# Reading a Nanobody Interface, One Change at a Time

The target is an anti-sigma factor antagonist from Bacteroidota; proteins of this family help bacteria control which genes are transcribed. The binder is a nanobody, a single antibody domain.

Target sequence: MNIAFSIIRSENPIIISIDGRLDAINADSFETAIHDYLSQKTDNLVFDLEKLAYISSAGIRVFLLLINKLEASKKKIGIINPDEMVKEIIEISGLKDYMPVFANMEEAIVSFKSI
Starting nanobody: DVQLVESGGGLVQAGGSLRVSCAASGRTSSIKYTGWFRQAPGKEREFVAAIRLSDGSTYYADSVKGRFTISRDSAKNTVYLQMNSLKPEDTAVYYCAAALVNLGKRYAKAELYVYWGQGTQVTVSS

This is the structural model for those sequences.
């Protein structure tokens, strides 16, 4: 299963677009790649999920670990553009309690700059 | 990272008692909840008990209330599950798990626990 990410915005908040499927096959390599990027610069983080087709429990685990890592630096993590299926998975799993969903990129940027 | 190791499982007769332990190591200061889950053969993993480490609040599945007690020893980074009045239906592999977020009402949602032990077998004979 292929997954890729790209940096849309490199400073507060960092915005990362995820393309593909996030599942048990690729969750560890995805986590490592995000962690490597954040080791250079840690900031509030937003995931753009417009191109994310699917997320499994393994993917939810990656986000929970990232939430904890960012909490240690007093940074927060949010979401934009999930499709309805991904949004439902996030709601059913309970992950939305830790990753607010913003209406768009501009609202996410405004929200994190007021912090 | 956090590592969790369960111990104390075994074979016990119905009506008996057993205490299982969950020893945590690594970055244990990040743990906010420790929970116990169990899985019997052919069944889905189910919630048993949890403890919020900030204040010691405890939570139990209805099936074990009054019989099981979760507790902690903060100095040893260890959480215990005392299981009394054991029944054959308590037979399962018992897993401890750690959550790094404040679970609130979702203390029984296994998906929110990010570290898991390998499990310890508890067998209750009739």
């Amino acid at each position: 299963m292929n997954i890729a990410f790209s940096i849309i915005r490199s400073e507060n908040p960092i915005i990362i677009s995820i393309d593909g499927r996030l599942d048990a096959i690729n969750a560890d390599s995805f986590e490592t790649a995000i962690h490597d990027y954040l080791s250079q610069k840690t900031d509030n983080l937003v995931f753009d999920l417009e191109k994310l087709a699917y997320i499994s429990s393994a993917g939810i685990r990656v986000f929970l670990l990232l939430i904890n890592k960012l909490e240690a630096s007093k940074k927060k993590i949010g979401i934009i553009n999930p499709d309805e299926m991904v949004k439902e998975i996030i709601e059913i799993s309970g992950l939305k309690d830790y990753m607010p969903v913003f209406a768009n990129m501009e609202e996410a940027i405004v929200s994190f700059k007021s912090i | 990272d956090v590592q969790l190791v369960e111990s104390g499982g075994g074979l016990v007769q119905a009506g008996g008692s057993l205490r299982v332990s969950c020893a945590a190591s690594g970055r244990t200061s990040s743990i906010k909840y420790t929970g116990w889950f169990r899985q019997a053969p052919g069944k889905e993993r189910e919630f048993v008990a949890a403890i919020r480490l900030s204040d010691g609040s405890t939570y139990y599945a209805d099936s074990v209330k009054g019989r099981f007690t979760i507790s902690r020893d903060s100095a040893k980074n260890t959480v215990y599950l005392q299981m009394n009045s054991l029944k054959p239906e308590d037979t399962a592999v018992y897993y401890c798990a750690a959550a790094l977020v404040n679970l609130g009402k979702r203390y029984a949602k296994a998906e929110l626990y990010v570290y898991w032990g390998q499990g310890t077998q508890v067998t209750v004979s009739s």

No binding was measured: the structures and the outcomes below all come from computation. Residues are numbered sequentially along each chain, not by an antibody scheme.

## The site

The modelled site on the target is mostly helical. One stretch supplies Arg61, Leu64, Leu65, Asn68 and Glu71; another supplies Ile92, Ser93, Asp97 and Tyr98, with Gly94 in a loop between them. Leu64, Leu65 and Tyr98 offer greasy or aromatic surface, while Asp97 and Glu71 carry negative charge.

The nanobody meets this site almost entirely with its long third loop, CDR3. Leu100 lies against Asn68, Val101 and Leu112 both rest on Leu64 and Tyr98, and Val114 covers Arg61, Leu64 and Leu65 while its backbone hydrogen-bonds to Arg61. Tyr115 adds contact with Leu65, and the backbone of Asn102 hydrogen-bonds to Tyr98. Arg106 forms a salt bridge with Asp97 and touches Gly94. The Lys109 side chain hydrogen-bonds to the backbone of Ile92 and lies on Ser93. Outside CDR3, Lys32 in CDR1 pairs with Glu71.

Each variant below starts from the reference, meaning the best design up to that point. The starting nanobody is the first reference.

## Leu103 and Val114

Problem: Leu103 sits in the first half of CDR3. What does Leu103→Ala do?

Solution: Predicted affinity falls sharply, and the reference stays as it is. Leu103 only grazes the target's Tyr98, and with alanine the model no longer settles on a trustworthy placement. The lost side-chain bulk may matter, but so slight a contact does not explain so large a drop.

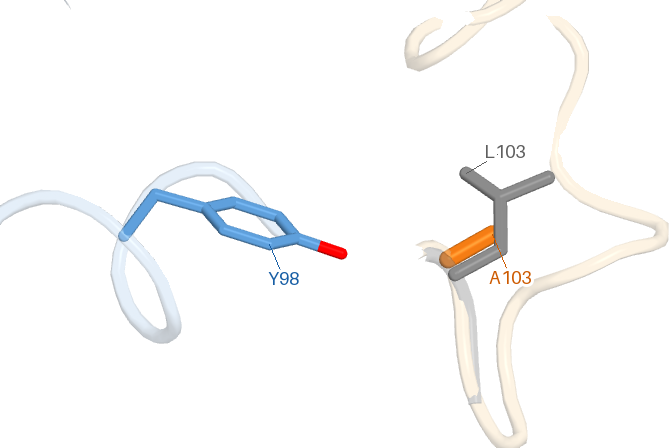
Leu103→Ala beside the target's Tyr98, with the old side chain in gray, the new one in orange and the target residue in blue. The close-ups each come from a single predicted structure, whose polar contacts are dashed; the discussion ignores those that don't recur across predictions.

Problem: Val114 lies near the end of CDR3. How does the longer side chain of Val114→Met fare?

Solution: The modelled interaction gets much weaker, so valine is kept. In the reference, Val114 covers Arg61, Leu64 and Leu65 and its backbone bonds to Arg61; in the variant, none of this can be read from a reliable pose. Methionine is also hydrophobic, so its greater size is the likelier difficulty.

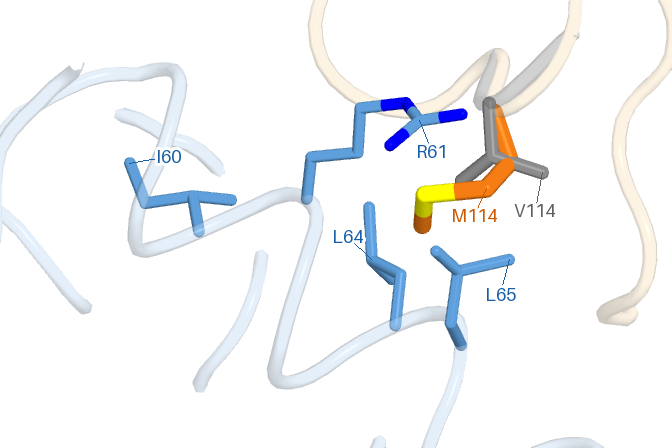
Val114→Met laid onto the earlier design's pose, near the target's Ile60, Arg61, Leu64 and Leu65.

## Val101

Problem: Val101 is a small hydrophobic residue early in CDR3. Can Val101→Trp make more of this position?

Solution: Predicted affinity drops by a wide margin, and the reference is unchanged. Valine rests on the target's Leu64 and Tyr98, whereas the tryptophan variant gives no dependable pose. Its large ring system is probably too bulky for the space valine fills.

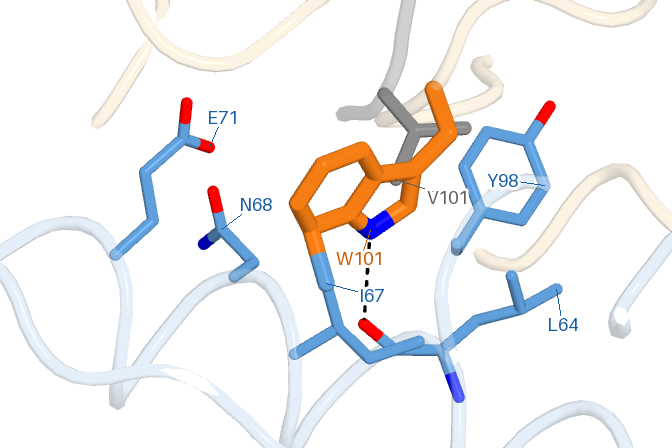
Val101→Trp, with the target's Leu64, Ile67, Asn68, Glu71 and Tyr98.

Problem: Val101→Thr keeps the side chain close to its original size but adds a hydroxyl group. Is similar size enough?

Solution: It is not, by the model's account: the interaction becomes far weaker and valine remains. The contacts with Leu64 and Tyr98 are again replaced by an uncertain placement. As the sizes are close, the added polarity against a largely greasy surface is a plausible cause.

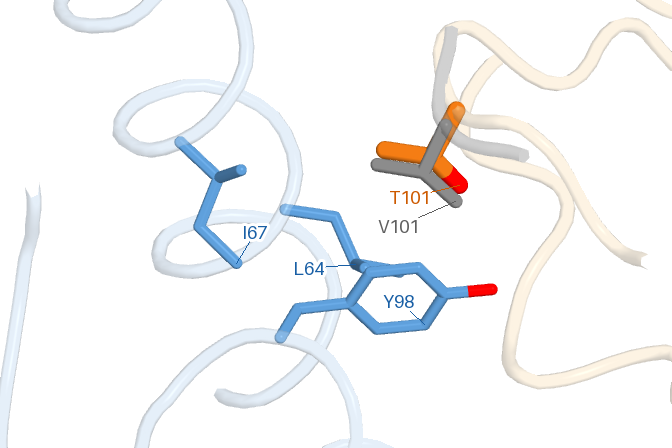
Val101→Thr, with the target's Leu64, Ile67 and Tyr98.

## Position 106

Problem: Arg106, in the middle of CDR3, is long and positively charged. What follows from Arg106→His?

Solution: Predicted affinity rises, and the histidine design becomes the new reference. Arginine's salt bridge with the target's Asp97 gives way to a hydrogen bond, while contact with Gly94 persists. The backbone of Leu103 also gains a hydrogen bond to Tyr98. A shorter polar side chain may suit this spot better than a long one, even at the cost of the salt bridge.

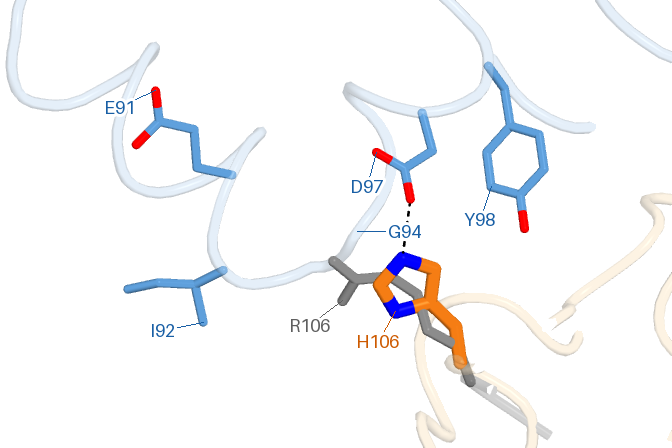
Arg106→His, with the target's Glu91, Ile92, Gly94, Asp97 and Tyr98.

## Leu112, Leu103 and Val114

Problem: Leu112 sits in the later part of CDR3. What happens when Leu112→Asp swaps a greasy side chain for an acidic one?

Solution: The modelled interaction weakens greatly, and the reference keeps its leucine. Leu112 rests on the target's Leu64 and Tyr98, but the aspartate variant is not placed with confidence. A negative charge is likely a poor match for that hydrophobic and aromatic surface.

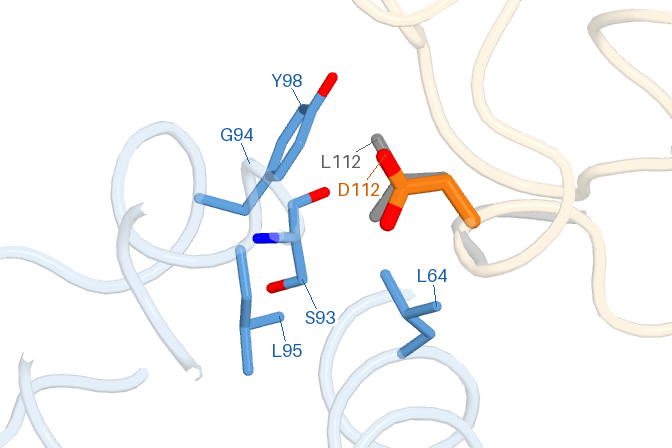
Leu112→Asp laid onto the earlier design's pose, near the target's Leu64, Ser93, Gly94, Leu95 and Tyr98.

Problem: At position 103, alanine has already been tried. What about going larger, with Leu103→Trp?

Solution: Here too predicted affinity falls steeply, leaving the reference in place. In the reference, the backbone of Leu103 hydrogen-bonds to Tyr98; the variant yields no pose firm enough to show whether that bond survives. Tryptophan's bulk may be more than this part of the loop can accommodate.

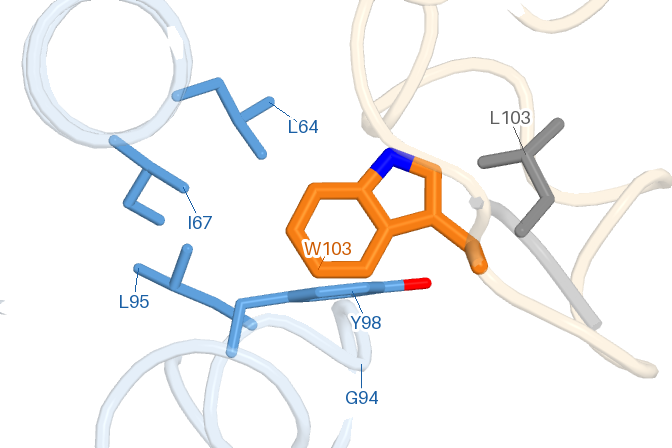
Leu103→Trp laid onto the earlier design's pose, near the target's Leu64, Ile67, Gly94, Leu95 and Tyr98.

Problem: Val114→Ile is a gentler test than methionine, since isoleucine is valine with one more carbon. Does position 114 accept it?

Solution: The model says no, and strongly: the interaction becomes much weaker and valine stays. Its contacts with Arg61, Leu64 and Leu65, and its backbone bond to Arg61, have no reliable counterpart in the variant. Both replacements tried here are larger than valine, which hints at a tight fit.

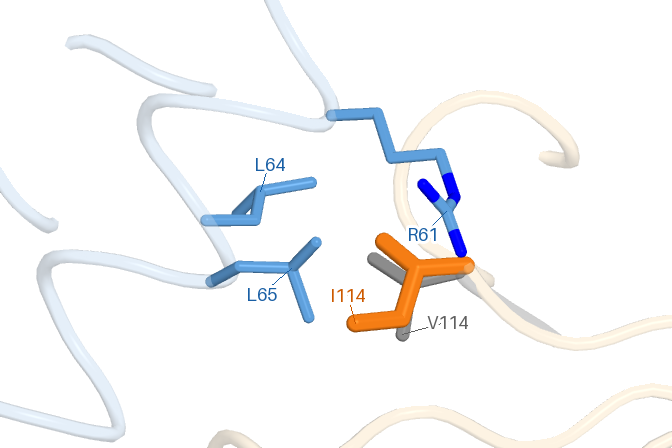
Val114→Ile laid onto the earlier design's pose, near the target's Arg61, Leu64 and Leu65.

Problem: Leu112→Met stays hydrophobic, unlike the earlier aspartate. Is that enough at position 112?

Solution: Predicted affinity still falls heavily, and the reference is retained. Leucine's contacts with Leu64 and Tyr98 are not recovered in any pose the model trusts. Hydrophobic character alone therefore seems insufficient; the difference in side-chain shape may count, though the contacts do not show how.

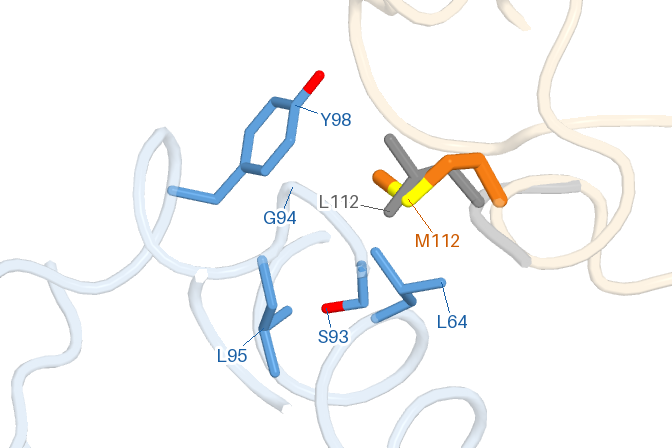
Leu112→Met, with the target's Leu64, Ser93, Gly94, Leu95 and Tyr98.

Problem: Leu103→Asn brings a polar side chain to position 103. Does the loop tolerate it?

Solution: The modelled interaction is far weaker, so leucine remains. Yet the backbone bond from position 103 to Tyr98 is still there, and the backbone of Leu100 even gains one to the target's Asn68. The listed contacts do not account for the drop; losing leucine's hydrophobic character is one possible reason.

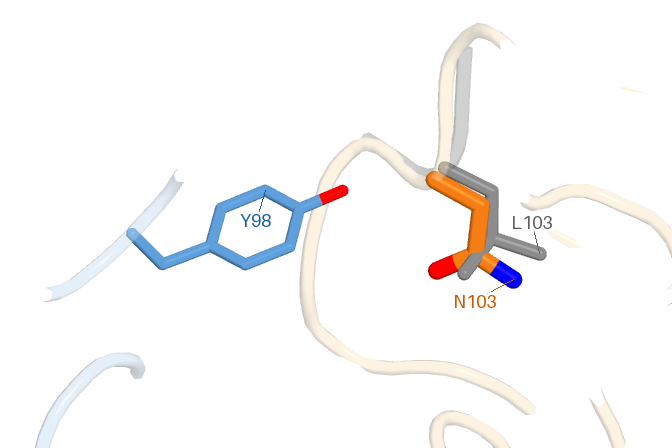
Leu103→Asn beside the target's Tyr98.

## Lys109 and Leu103

Problem: Lys109 lies between positions 106 and 112. What does Lys109→Leu do by removing its charged, polar end?

Solution: Predicted affinity falls a long way, and lysine is kept. The Lys109 side chain hydrogen-bonds to the backbone of the target's Ile92, and the leucine variant has no confident placement. Leucine's side chain cannot form a hydrogen bond, which probably contributes to the loss.

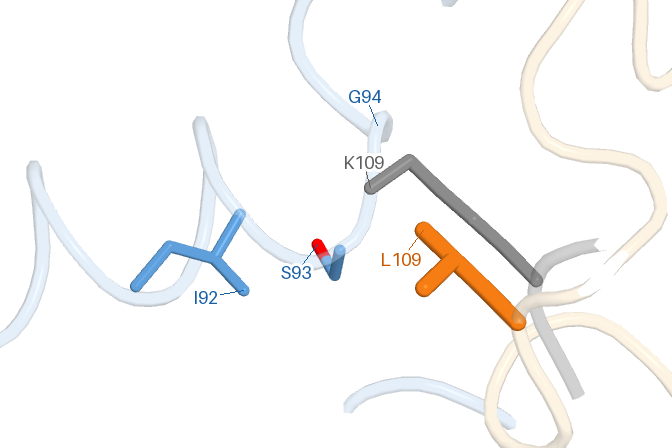
Lys109→Leu, with the target's Ile92, Ser93 and Gly94.

Problem: Leu103→Val is a modest change, hydrophobic for hydrophobic and only one carbon smaller. Is it close enough?

Solution: Even this variant is predicted to bind far more weakly, and the reference does not move. The backbone hydrogen bond to Tyr98 disappears, leaving only a faint touch on that residue. The small difference in size and shape may be enough to disturb the loop here.

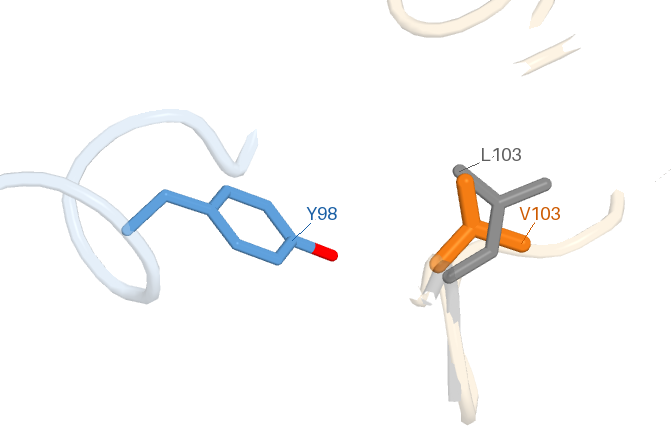
Leu103→Val beside the target's Tyr98.

## Positions 106 and 111

Problem: The reference now carries His106. What does His106→Asn, a smaller polar side chain, change?

Solution: The modelled interaction gets stronger, and asparagine enters the reference. It keeps a hydrogen bond to Asp97 and adds one to Tyr98. In exchange, the contact with Gly94 goes, as does the backbone bond from Asn102 to Tyr98. A compact side chain able to hydrogen-bond with both residues plausibly outweighs those losses.

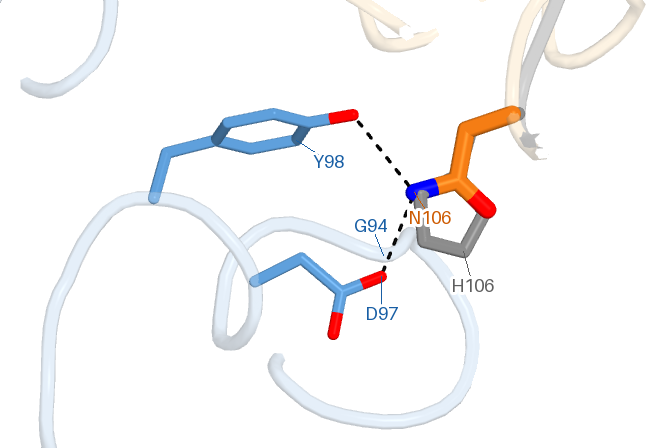
His106→Asn, with the target's Gly94, Asp97 and Tyr98.

Problem: Glu111 is an acidic residue just before Leu112. What does the switch to a hydrophobic side chain, Glu111→Ile, bring?

Solution: Predicted affinity rises, and this variant becomes the reference. Glutamate merely skims the target's Ile60, Leu64 and Ser93, while isoleucine sits firmly against Ser57, Ile60 and Ser93. Replacing a charge with a greasy side chain near Ile60 is a likely source of the gain.

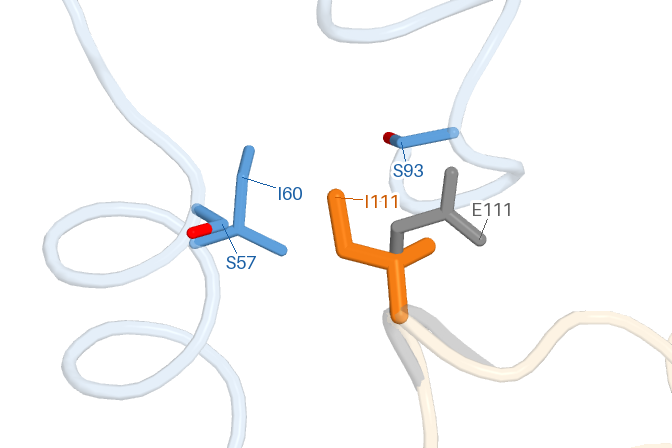
Glu111→Ile, with the target's Ser57, Ile60 and Ser93.

Problem: Asn106→Val is similar in size to asparagine but has no polar group. Does size alone serve position 106?

Solution: Apparently not: predicted affinity falls severely, and asparagine stays. Its hydrogen bonds to Asp97 and Tyr98 vanish, leaving a glancing touch on Tyr98. The Asn102 backbone bond to Tyr98 returns, but Val101 loses contact with Ile67, Leu112 loses Tyr98, and the Leu103 backbone bond is gone. Valine's inability to hydrogen-bond through its side chain is the simplest explanation.

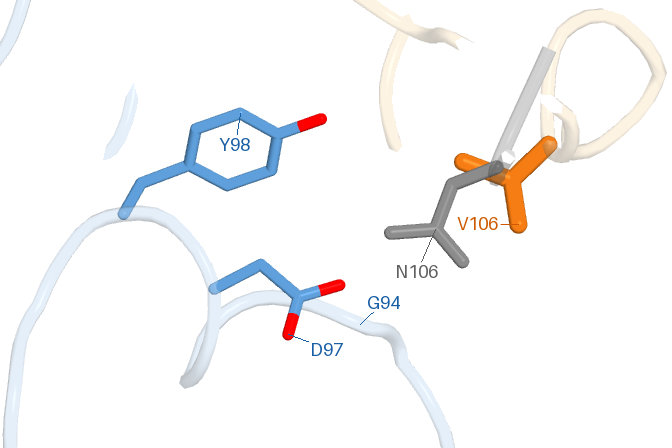
Asn106→Val, with the target's Gly94, Asp97 and Tyr98.

## The final reference

The best design overall is the reference carrying Asn106 and Ile111. Its predicted affinity is far above that of the starting nanobody, and its interface is modelled with confidence.

Final nanobody: DVQLVESGGGLVQAGGSLRVSCAASGRTSSIKYTGWFRQAPGKEREFVAAIRLSDGSTYYADSVKGRFTISRDSAKNTVYLQMNSLKPEDTAVYYCAAALVNLGKNYAKAILYVYWGQGTQVTVSS

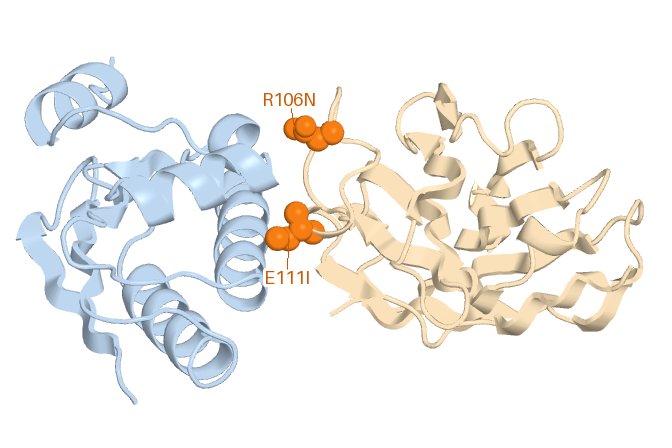
The whole final complex, with the target in pale blue, the nanobody in pale orange and the side chains that differ from the start as orange spheres.

## What this target wants from a binder

The predictions favor a CDR3 that sets a precise hydrophobic surface against Leu64, Leu65 and Tyr98. Valine is preferred at 101, where both a bulky aromatic and a polar residue of similar size do badly. Leucine is preferred at 112 over either an acid or methionine. Valine is preferred at 114, where even one extra carbon is costly.

Position 103 is the puzzle. Leucine outperforms alanine, valine, asparagine and tryptophan, although its contact with the target is small. The asparagine variant keeps the backbone bond to Tyr98 and still loses, so that bond is not sufficient. Leucine is best left alone here, with the reason open.

Polar side chains matter where the target offers partners. Position 106 favors a compact side chain that can hydrogen-bond to Asp97 and Tyr98: asparagine is predicted to be better than histidine, histidine better than arginine, and valine is a poor substitute for asparagine. Position 109 favors lysine, which reaches the backbone of Ile92, over leucine. At position 111, beside Ile60, hydrophobic isoleucine is preferred to charged glutamate.

Lys32, Leu100 and Tyr115 keep their contacts with Glu71, Asn68 and Leu65 in the final model, but no variant changes them, so their importance is untested. Overall, the predictions advise against adding bulk at 101, 103 or 114, placing polar groups on the greasy patch, or removing hydrogen-bonding side chains at 106 and 109.